# Reading a nanobody interface with proteasome subunit beta

The target is a beta subunit of the protein-degrading proteasome, from Alveolata.

Target sequence: MPDIHLFWTGQAPTEHRWSPYADNGGTCMGVAGEDFVVVAADTRLSQGYSIHTRDCSKVTQLTDKCVIASCGMKADAITLHKHLKARMVMYEHQHRKQPSVTAIAQMLATTLYYKRFFPYYTFNVLCGIDDEGKGAVYHYDAIGSFERVPYTTSGSGSSLVMSVLDAQIAKGNQTIDTPALDKRGIVELCKDVLSSVGERDIHTGDYGEIFLIDAAGVSPTRFDLKLD

Starting nanobody (VHH) binder: EVQLVESGGGLVQPGGSLTLSCAASGFTLSTYDLAWYRQAPGKKRELVAGINPNGYPDYMDSVKGRFTISRDNAKNSVYLQMNSLRAEDTAVYYCAAGDPRYRGGPDDFEYWGQGTLVTVSS

The predicted pose of the binder on its target:
Amino acid sequence: MPDIHLFWTGQAPTEHRWSPYADNGGTCMGVAGEDFVVVAADTRLSQGYSIHTRDCSKVTQLTDKCVIASCGMKADAITLHKHLKARMVMYEHQHRKQPSVTAIAQMLATTLYYKRFFPYYTFNVLCGIDDEGKGAVYHYDAIGSFERVPYTTSGSGSSLVMSVLDAQIAKGNQTIDTPALDKRGIVELCKDVLSSVGERDIHTGDYGEIFLIDAAGVSPTRFDLKLD
Amino acid sequence: EVQLVESGGGLVQPGGSLTLSCAASGFTLSTYDLAWYRQAPGKKRELVAGINPNGYPDYMDSVKGRFTISRDNAKNSVYLQMNSLRAEDTAVYYCAAGDPRYRGGPDDFEYWGQGTLVTVSS
């Protein structure tokens, strides 16, 4: 049983006791383009070395142009998504419009922060289109510190994902004038990266989900990942 | 001298109520995260409730709806109102204070009180 106290310190556990937290594995990412965002996540739900469910989405749609992807403990992710949606309903009642992605980013941050005594065990990526029509990706720690970034990842495969995204998007050698990847290019990159993670990370696999977010809304697609 | 001092513990019957108080001296609580912990015999100390500087509270599941944490910055104090007490609430209760800018984790508090005993028995 993992020692949840070491979640915050990074120290190896030295005691054996029951914890209410679990790590359900899995990998998610978000990549912003100029006027679109691509979100990718696997659907495997695991605990330890056991696969419990093969088709459990990590992504919740919040508006016609905004989604949240959460890794960590699935029970906490479900609760967090419900609470965030409830806050969004209250916002819409008061303002007579849905919150922008920027407003949702603040709501998520404060929702996580108010739970810093009993944190949600979630690692969140918030993605959508902002009020200027630009792609937005937000990365969160567990207690609500966040940053808008051009791309990010969370979950068990995140180090491999980040290495590939750095190489392919940030283009570590800047000596070549190459055009930015378009929607199709980013979608294929995310599929390829998630497939590679599925080959190397036992907690990532089964199915992949891609969410393309642009001016037309959220367009989901699915593909197969490694089943073992 | 910098201190947190708890009071209000005692013996109470099941279903009864107590109010715990914790007063700070030597420093001002107004910018601190404040918390109540408890430790039953033979068990690890556990977080019961917390309250941030803006007054937003949070509770462990087993006490939600029964306990209320509050702060009074003018009196430099934090309180725990405990209602509908049960035998399993029997413990030494400690208050804690920590600066939210420097806390490294949920149990990382700078100042701790000496504890006050709450016994719930029929």

The target site centers on helix residues Tyr113, Tyr114 and Lys115 and loop residues Arg116, Phe117 and Phe118. Numbering is sequential along each chain, following no antibody scheme. All structures and binding effects here are computed, with no experimental test.

Each variant is built from, and compared with, the reference: the best design so far.

## Variant 1

Binder Asp33 and Asp58 form salt bridges with target Arg116 and Lys115, respectively; binder Asn52 grazes the site, and Pro57 makes no lasting contact. Is p.Asp33Ile/p.Asn52Met/p.Pro57Ala/p.Asp58Asn predicted to bind less or more avidly than the reference?

Prediction: Far less avidly. No reliable pose emerges, plausibly because both salt bridges lose their acids.

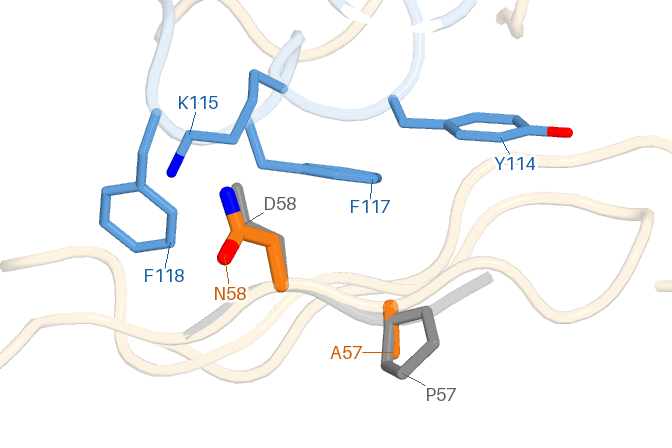
Substitutions p.Asp58Asn/p.Pro57Ala (old side chains gray, new orange) are overlaid near target Tyr114, Lys115, Phe117 and Phe118 (blue). In every panel, a dashed line is a polar contact in that particular model; the discussion ignores those that don't recur across predictions.

## Variant 2

Binder Asp33 and Asp58 also lean on target Phe117 and Phe118, respectively; binder Asn52 makes slight contact, Asn54 nothing steady. Give a verdict on p.Asp33Asn/p.Asn52Met/p.Asn54Ser/p.Asp58Gly: tighter, looser, or the same modeled binding?

Prediction: Much looser. The pose is uncertain, and again the likely cost is losing both acids.

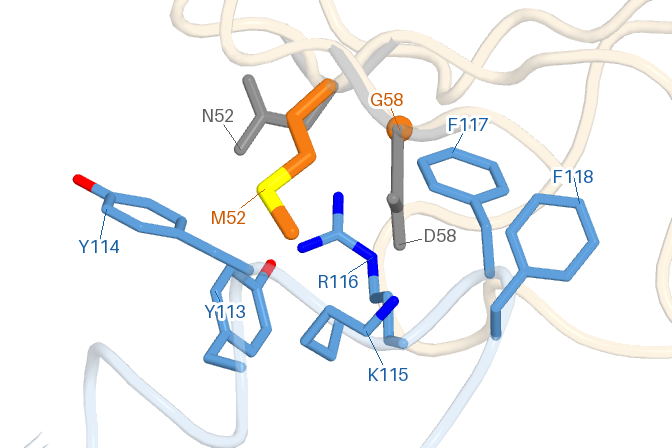
Substitutions p.Asn52Met/p.Asp58Gly are overlaid beside target Tyr113 through Phe118.

## Variant 3

Binder Phe109 rests against target Phe117, which binder Ala35 brushes; binder Gly104 and Gly105 skim target Trp8. If we swap in p.Ala35Pro/p.Gly104Asp/p.Gly105Ile/p.Phe109Leu, does the predicted hold change?

Prediction: Yes, it weakens. No dependable pose results; proline may distort the backbone, or leucine may cover target Phe117 less well.

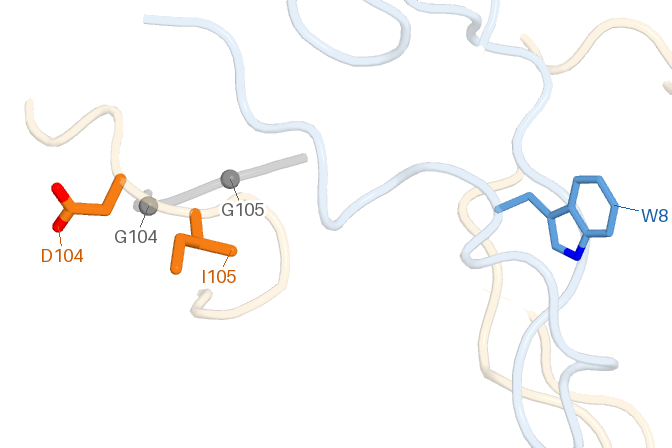
Substitutions p.Gly105Ile/p.Gly104Asp appear with target Trp8.

## Variant 4

Binder Asp33 and Asp58 pair with target Arg116 and Lys115. Is modeled binding improved by p.Asp33Glu/p.Asp58Glu?

Prediction: It appears not; it stays about the same, and the reference stands. Both salt bridges survive, suggesting that charge matters more than length. In a shifted pose, binder Glu58 hydrogen-bonds to the backbone of target Arg116 through Phe118, but binder Tyr56 leaves target Tyr114, perhaps offsetting the gains.

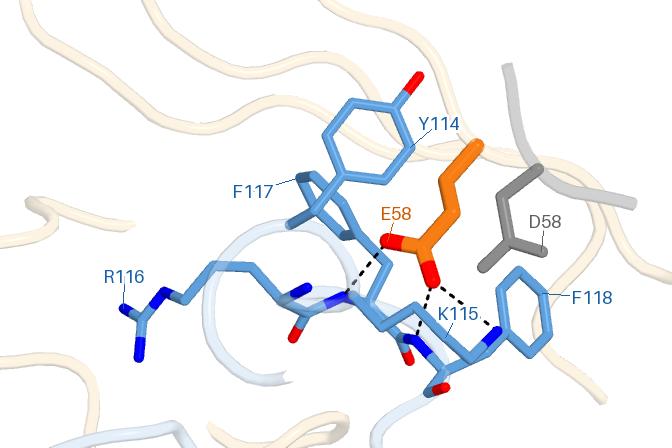
Substitution p.Asp58Glu appears with target Tyr114 through Phe118.

## Variant 5

Binder Leu34 grazes target Phe117, and binder Tyr56 lies against target Tyr114. Would you expect p.Leu34Trp/p.Tyr56Pro to bind less or more avidly?

Prediction: Far less avidly. The pose is unresolved; losing the tyrosine ring or crowding the fold with tryptophan could be responsible.

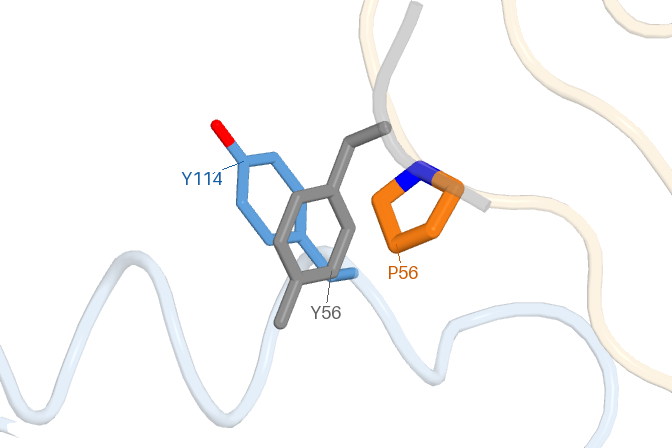
Substitution p.Tyr56Pro appears with target Tyr114.

## Variant 6

Binder Asn52 lightly touches target Tyr113, Tyr114, Arg116 and Phe117; binder Pro57 has no steady partner. What is your verdict on p.Asn52Met/p.Pro57Ala: tighter, looser, or the same predicted binding?

Prediction: Much tighter, and both substitutions enter the reference. Binder Met52 settles against target Tyr114 and Arg116 while binder Ala57 stays unengaged, so methionine's flexible, nonpolar chain probably supplies the gain. Variant 1 also carries this pair, which implicates its two acid replacements in that loss.

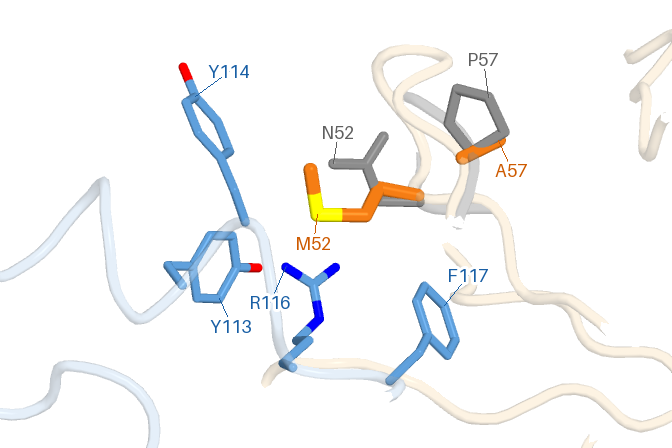
Substitutions p.Asn52Met/p.Pro57Ala are overlaid near target Tyr113, Tyr114, Arg116 and Phe117.

## Variant 7

Target Arg116 pairs with binder Asp33 but also lies near the like charge of binder Arg103. With p.Asp33Val/p.Arg103Gln swapped in, is the hold expected to differ?

Prediction: Yes, it weakens greatly. No trustworthy pose emerges; losing the salt bridge probably outweighs any relief from repulsion.

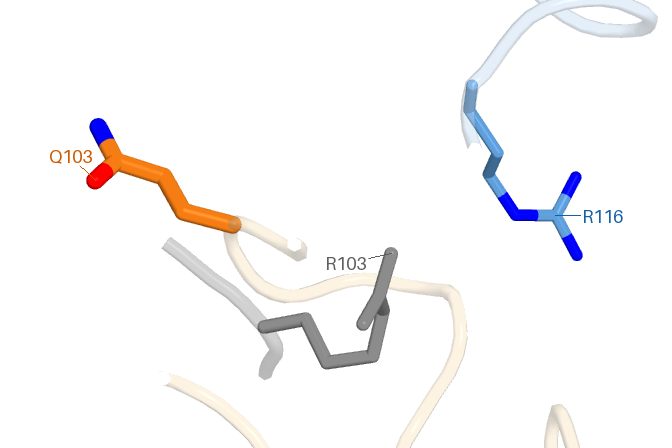
Substitution p.Arg103Gln is overlaid beside target Arg116.

## Variant 8

Binder Gly50 brushes target Phe117, binder Pro53 and Pro100 graze target Arg116, and binder Pro106 now rests on target Pro119. Is predicted binding improved by p.Gly50Leu/p.Pro53Trp/p.Pro100Glu/p.Pro106Tyr?

Prediction: It appears not; binding worsens sharply. Placement is uncertain, but added bulk and the removal of three prolines may reshape the binding loops.

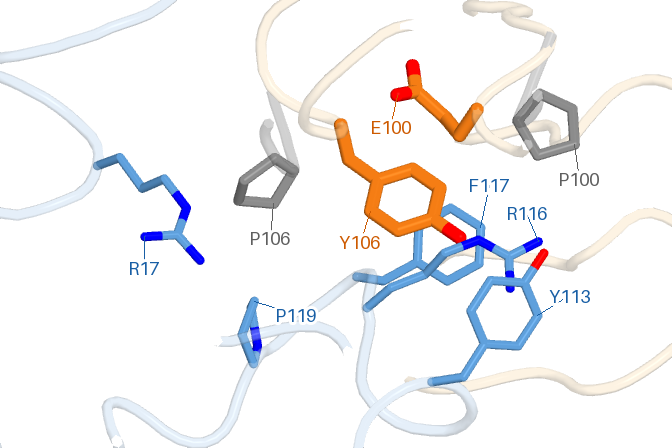
Substitutions p.Pro106Tyr/p.Pro100Glu are overlaid near target Arg17, Tyr113, Arg116, Phe117 and Pro119.

## Variant 9

Binder Asp33 bridges to target Arg116, with binder Pro100 and Arg103 nearby; binder Tyr56 meets target Tyr114. Can you tell whether p.Asp33Thr/p.Tyr56Val/p.Pro100Glu/p.Arg103Phe is modeled to bind less or more avidly?

Prediction: Far less avidly. No pose is dependable, possibly because a salt bridge and an aromatic contact go together.

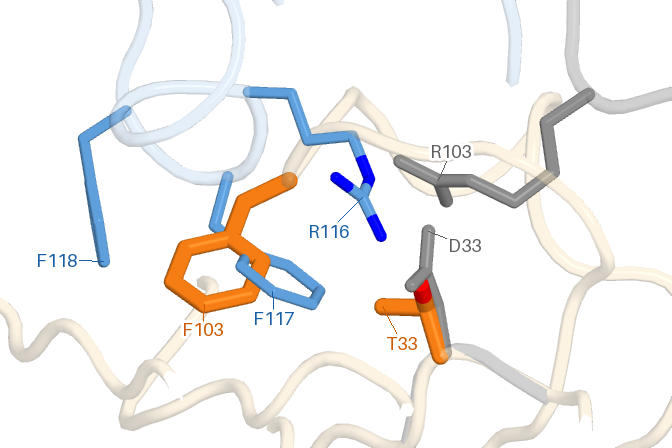
Substitutions p.Arg103Phe/p.Asp33Thr are overlaid beside target Arg116, Phe117 and Phe118.

## Variant 10

Binder Asp33, Met52 and Arg103 cluster around target Arg116, while binder Gly50 skims target Phe117. Judge p.Asp33Met/p.Gly50Val/p.Met52Ile/p.Arg103Tyr: tighter, looser, or the same computed binding?

Prediction: Much looser. The pose is unresolved. The missing acid is again a suspect, though branched side chains at binder positions 50 and 52 may also fit poorly.

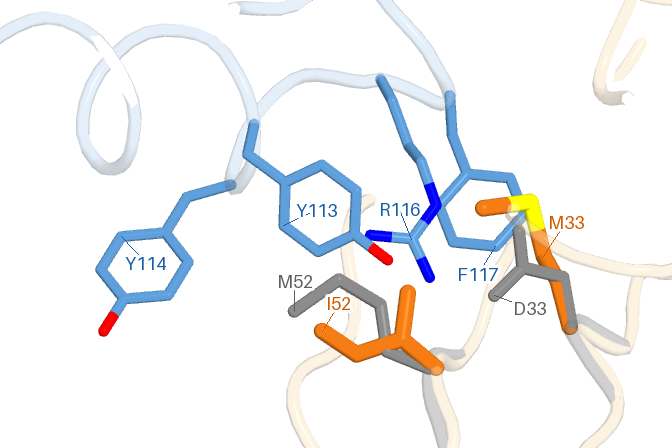
Substitutions p.Met52Ile/p.Asp33Met are overlaid near target Tyr113, Tyr114, Arg116 and Phe117.

## Variant 11

Binder Tyr59 grazes target Phe118, and binder Pro106 sits against target Pro119. If we introduce p.Tyr59Asp/p.Pro106Glu, does the modeled grip change?

Prediction: Yes, it loosens greatly. No reliable pose emerges; charges beside these nonpolar residues may be costly to strip of water.

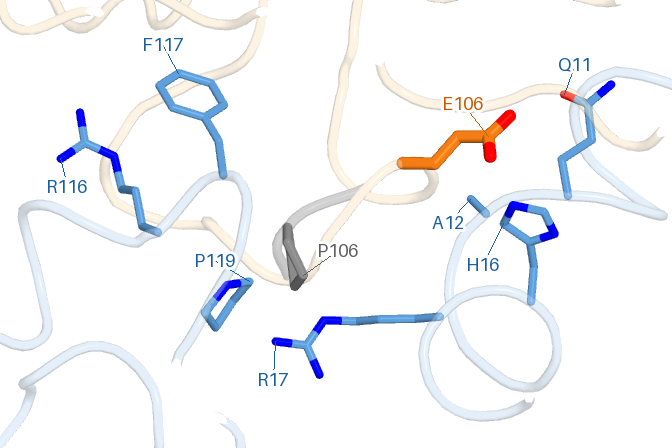
Substitution p.Pro106Glu is overlaid near target His16, Arg17, Arg116, Phe117 and Pro119.

## Variant 12

Binder Leu34 and Gly50 brush target Phe117, binder Tyr56 leans on target Tyr114, and binder Asp107 lacks steady contact. Does p.Leu34Arg/p.Gly50Asn/p.Tyr56Ile/p.Asp107Ser improve predicted binding?

Prediction: It appears not; binding worsens greatly. Placement is unclear; arginine may disturb the fold, or isoleucine may poorly replace the aromatic ring.

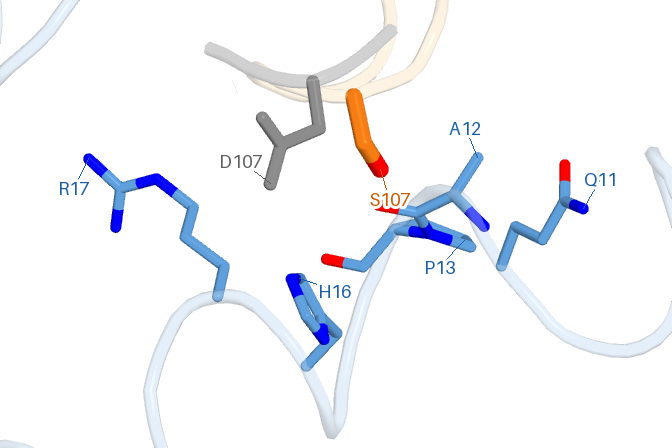
Substitution p.Asp107Ser is overlaid near target Gln11, Ala12, Pro13, His16 and Arg17.

## Variant 13

Binder Pro106 contacts target Pro119, while binder Glu110 has no lasting partner. Is p.Pro106Ser/p.Glu110Met expected to bind less or more avidly?

Prediction: Less avidly. The pose shifts, binder Ser106 makes no steady contact, and binder Met110 only grazes target Met1. Lost proline packing is a plausible cause.

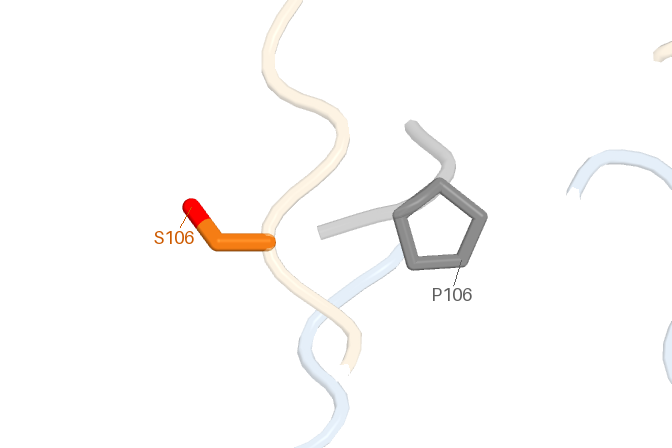
Substitution p.Pro106Ser is shown in overlay, with no target residue close enough to draw.

## Variant 14

Binder Ala35 and Tyr59 lightly touch target Phe117 and Phe118, respectively. Give a verdict on p.Ala35Arg/p.Tyr59Trp: tighter, looser, or the same modeled binding?

Prediction: Much looser. The pose is uncertain; either larger side chain could crowd the target's phenylalanines.

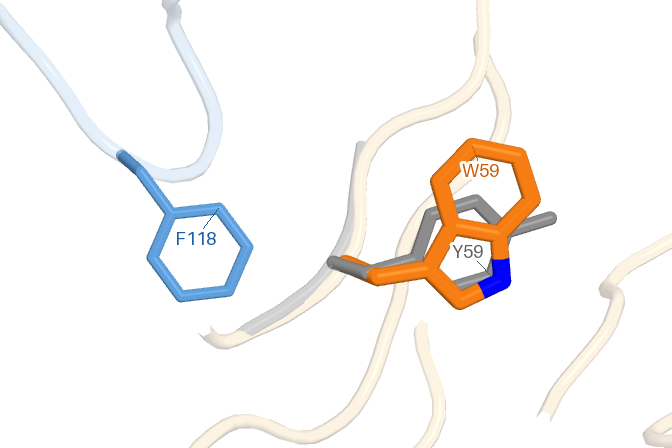
Substitution p.Tyr59Trp is overlaid beside target Phe118.

## Variant 15

Binder Arg103 sits near the positive charge of target Arg116; binder Leu29, Ala57 and Gly104 lack steady contacts. If we swap in p.Leu29Ile/p.Ala57Pro/p.Arg103Gly/p.Gly104Glu, does the predicted hold differ?

Prediction: Yes, it holds on better, and all four substitutions are kept. None of the new residues steadily touches the target, but the pose shifts and binder Asp58 gains packing against target Phe117. Reduced repulsion may help, although no substitution is tested alone.

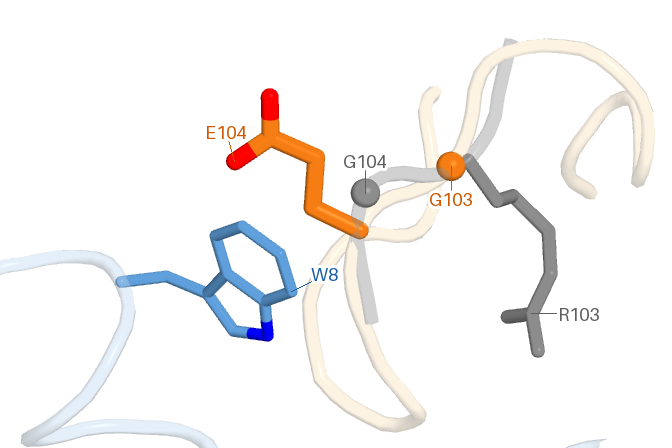
Substitutions p.Gly104Glu/p.Arg103Gly are overlaid near target Trp8.

## What this target wants

Variant 15 is the overall best, predicted to bind far better than the start, with a moderately confident interface. With binder Pro57 restored, its net change is p.Leu29Ile/p.Asn52Met/p.Arg103Gly/p.Gly104Glu.

Final sequence: EVQLVESGGGLVQPGGSLTLSCAASGFTISTYDLAWYRQAPGKKRELVAGIMPNGYPDYMDSVKGRFTISRDNAKNSVYLQMNSLRAEDTAVYYCAAGDPRYGEGPDDFEYWGQGTLVTVSS

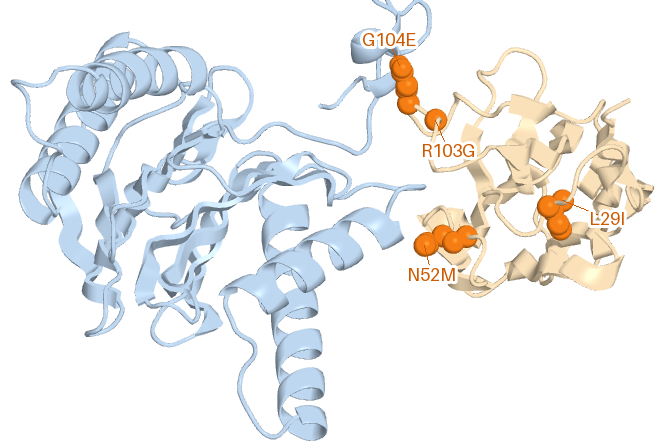
The whole final complex shows the target in pale blue, the binder in pale orange, and side chains differing from the start as orange spheres.

The predictions favor acids at binder positions 33 and 58, facing target Arg116 and Lys115; two glutamates serve about as well as two aspartates. They also favor flexible, nonpolar Met52 and aromatic Tyr56 on the binder against target Tyr114. Hydrophobic binder residues Leu47, Met60 and Phe109 cover target Phe117 and Phe118, though the first two are never varied.

On evidence from combined substitutions only, the predictions suggest avoiding neutral replacements for those acids, bulk at binder positions 34, 35 and 50, replacement of binder Tyr56, Tyr59 or Pro106, and possibly positive charge beside target Arg116.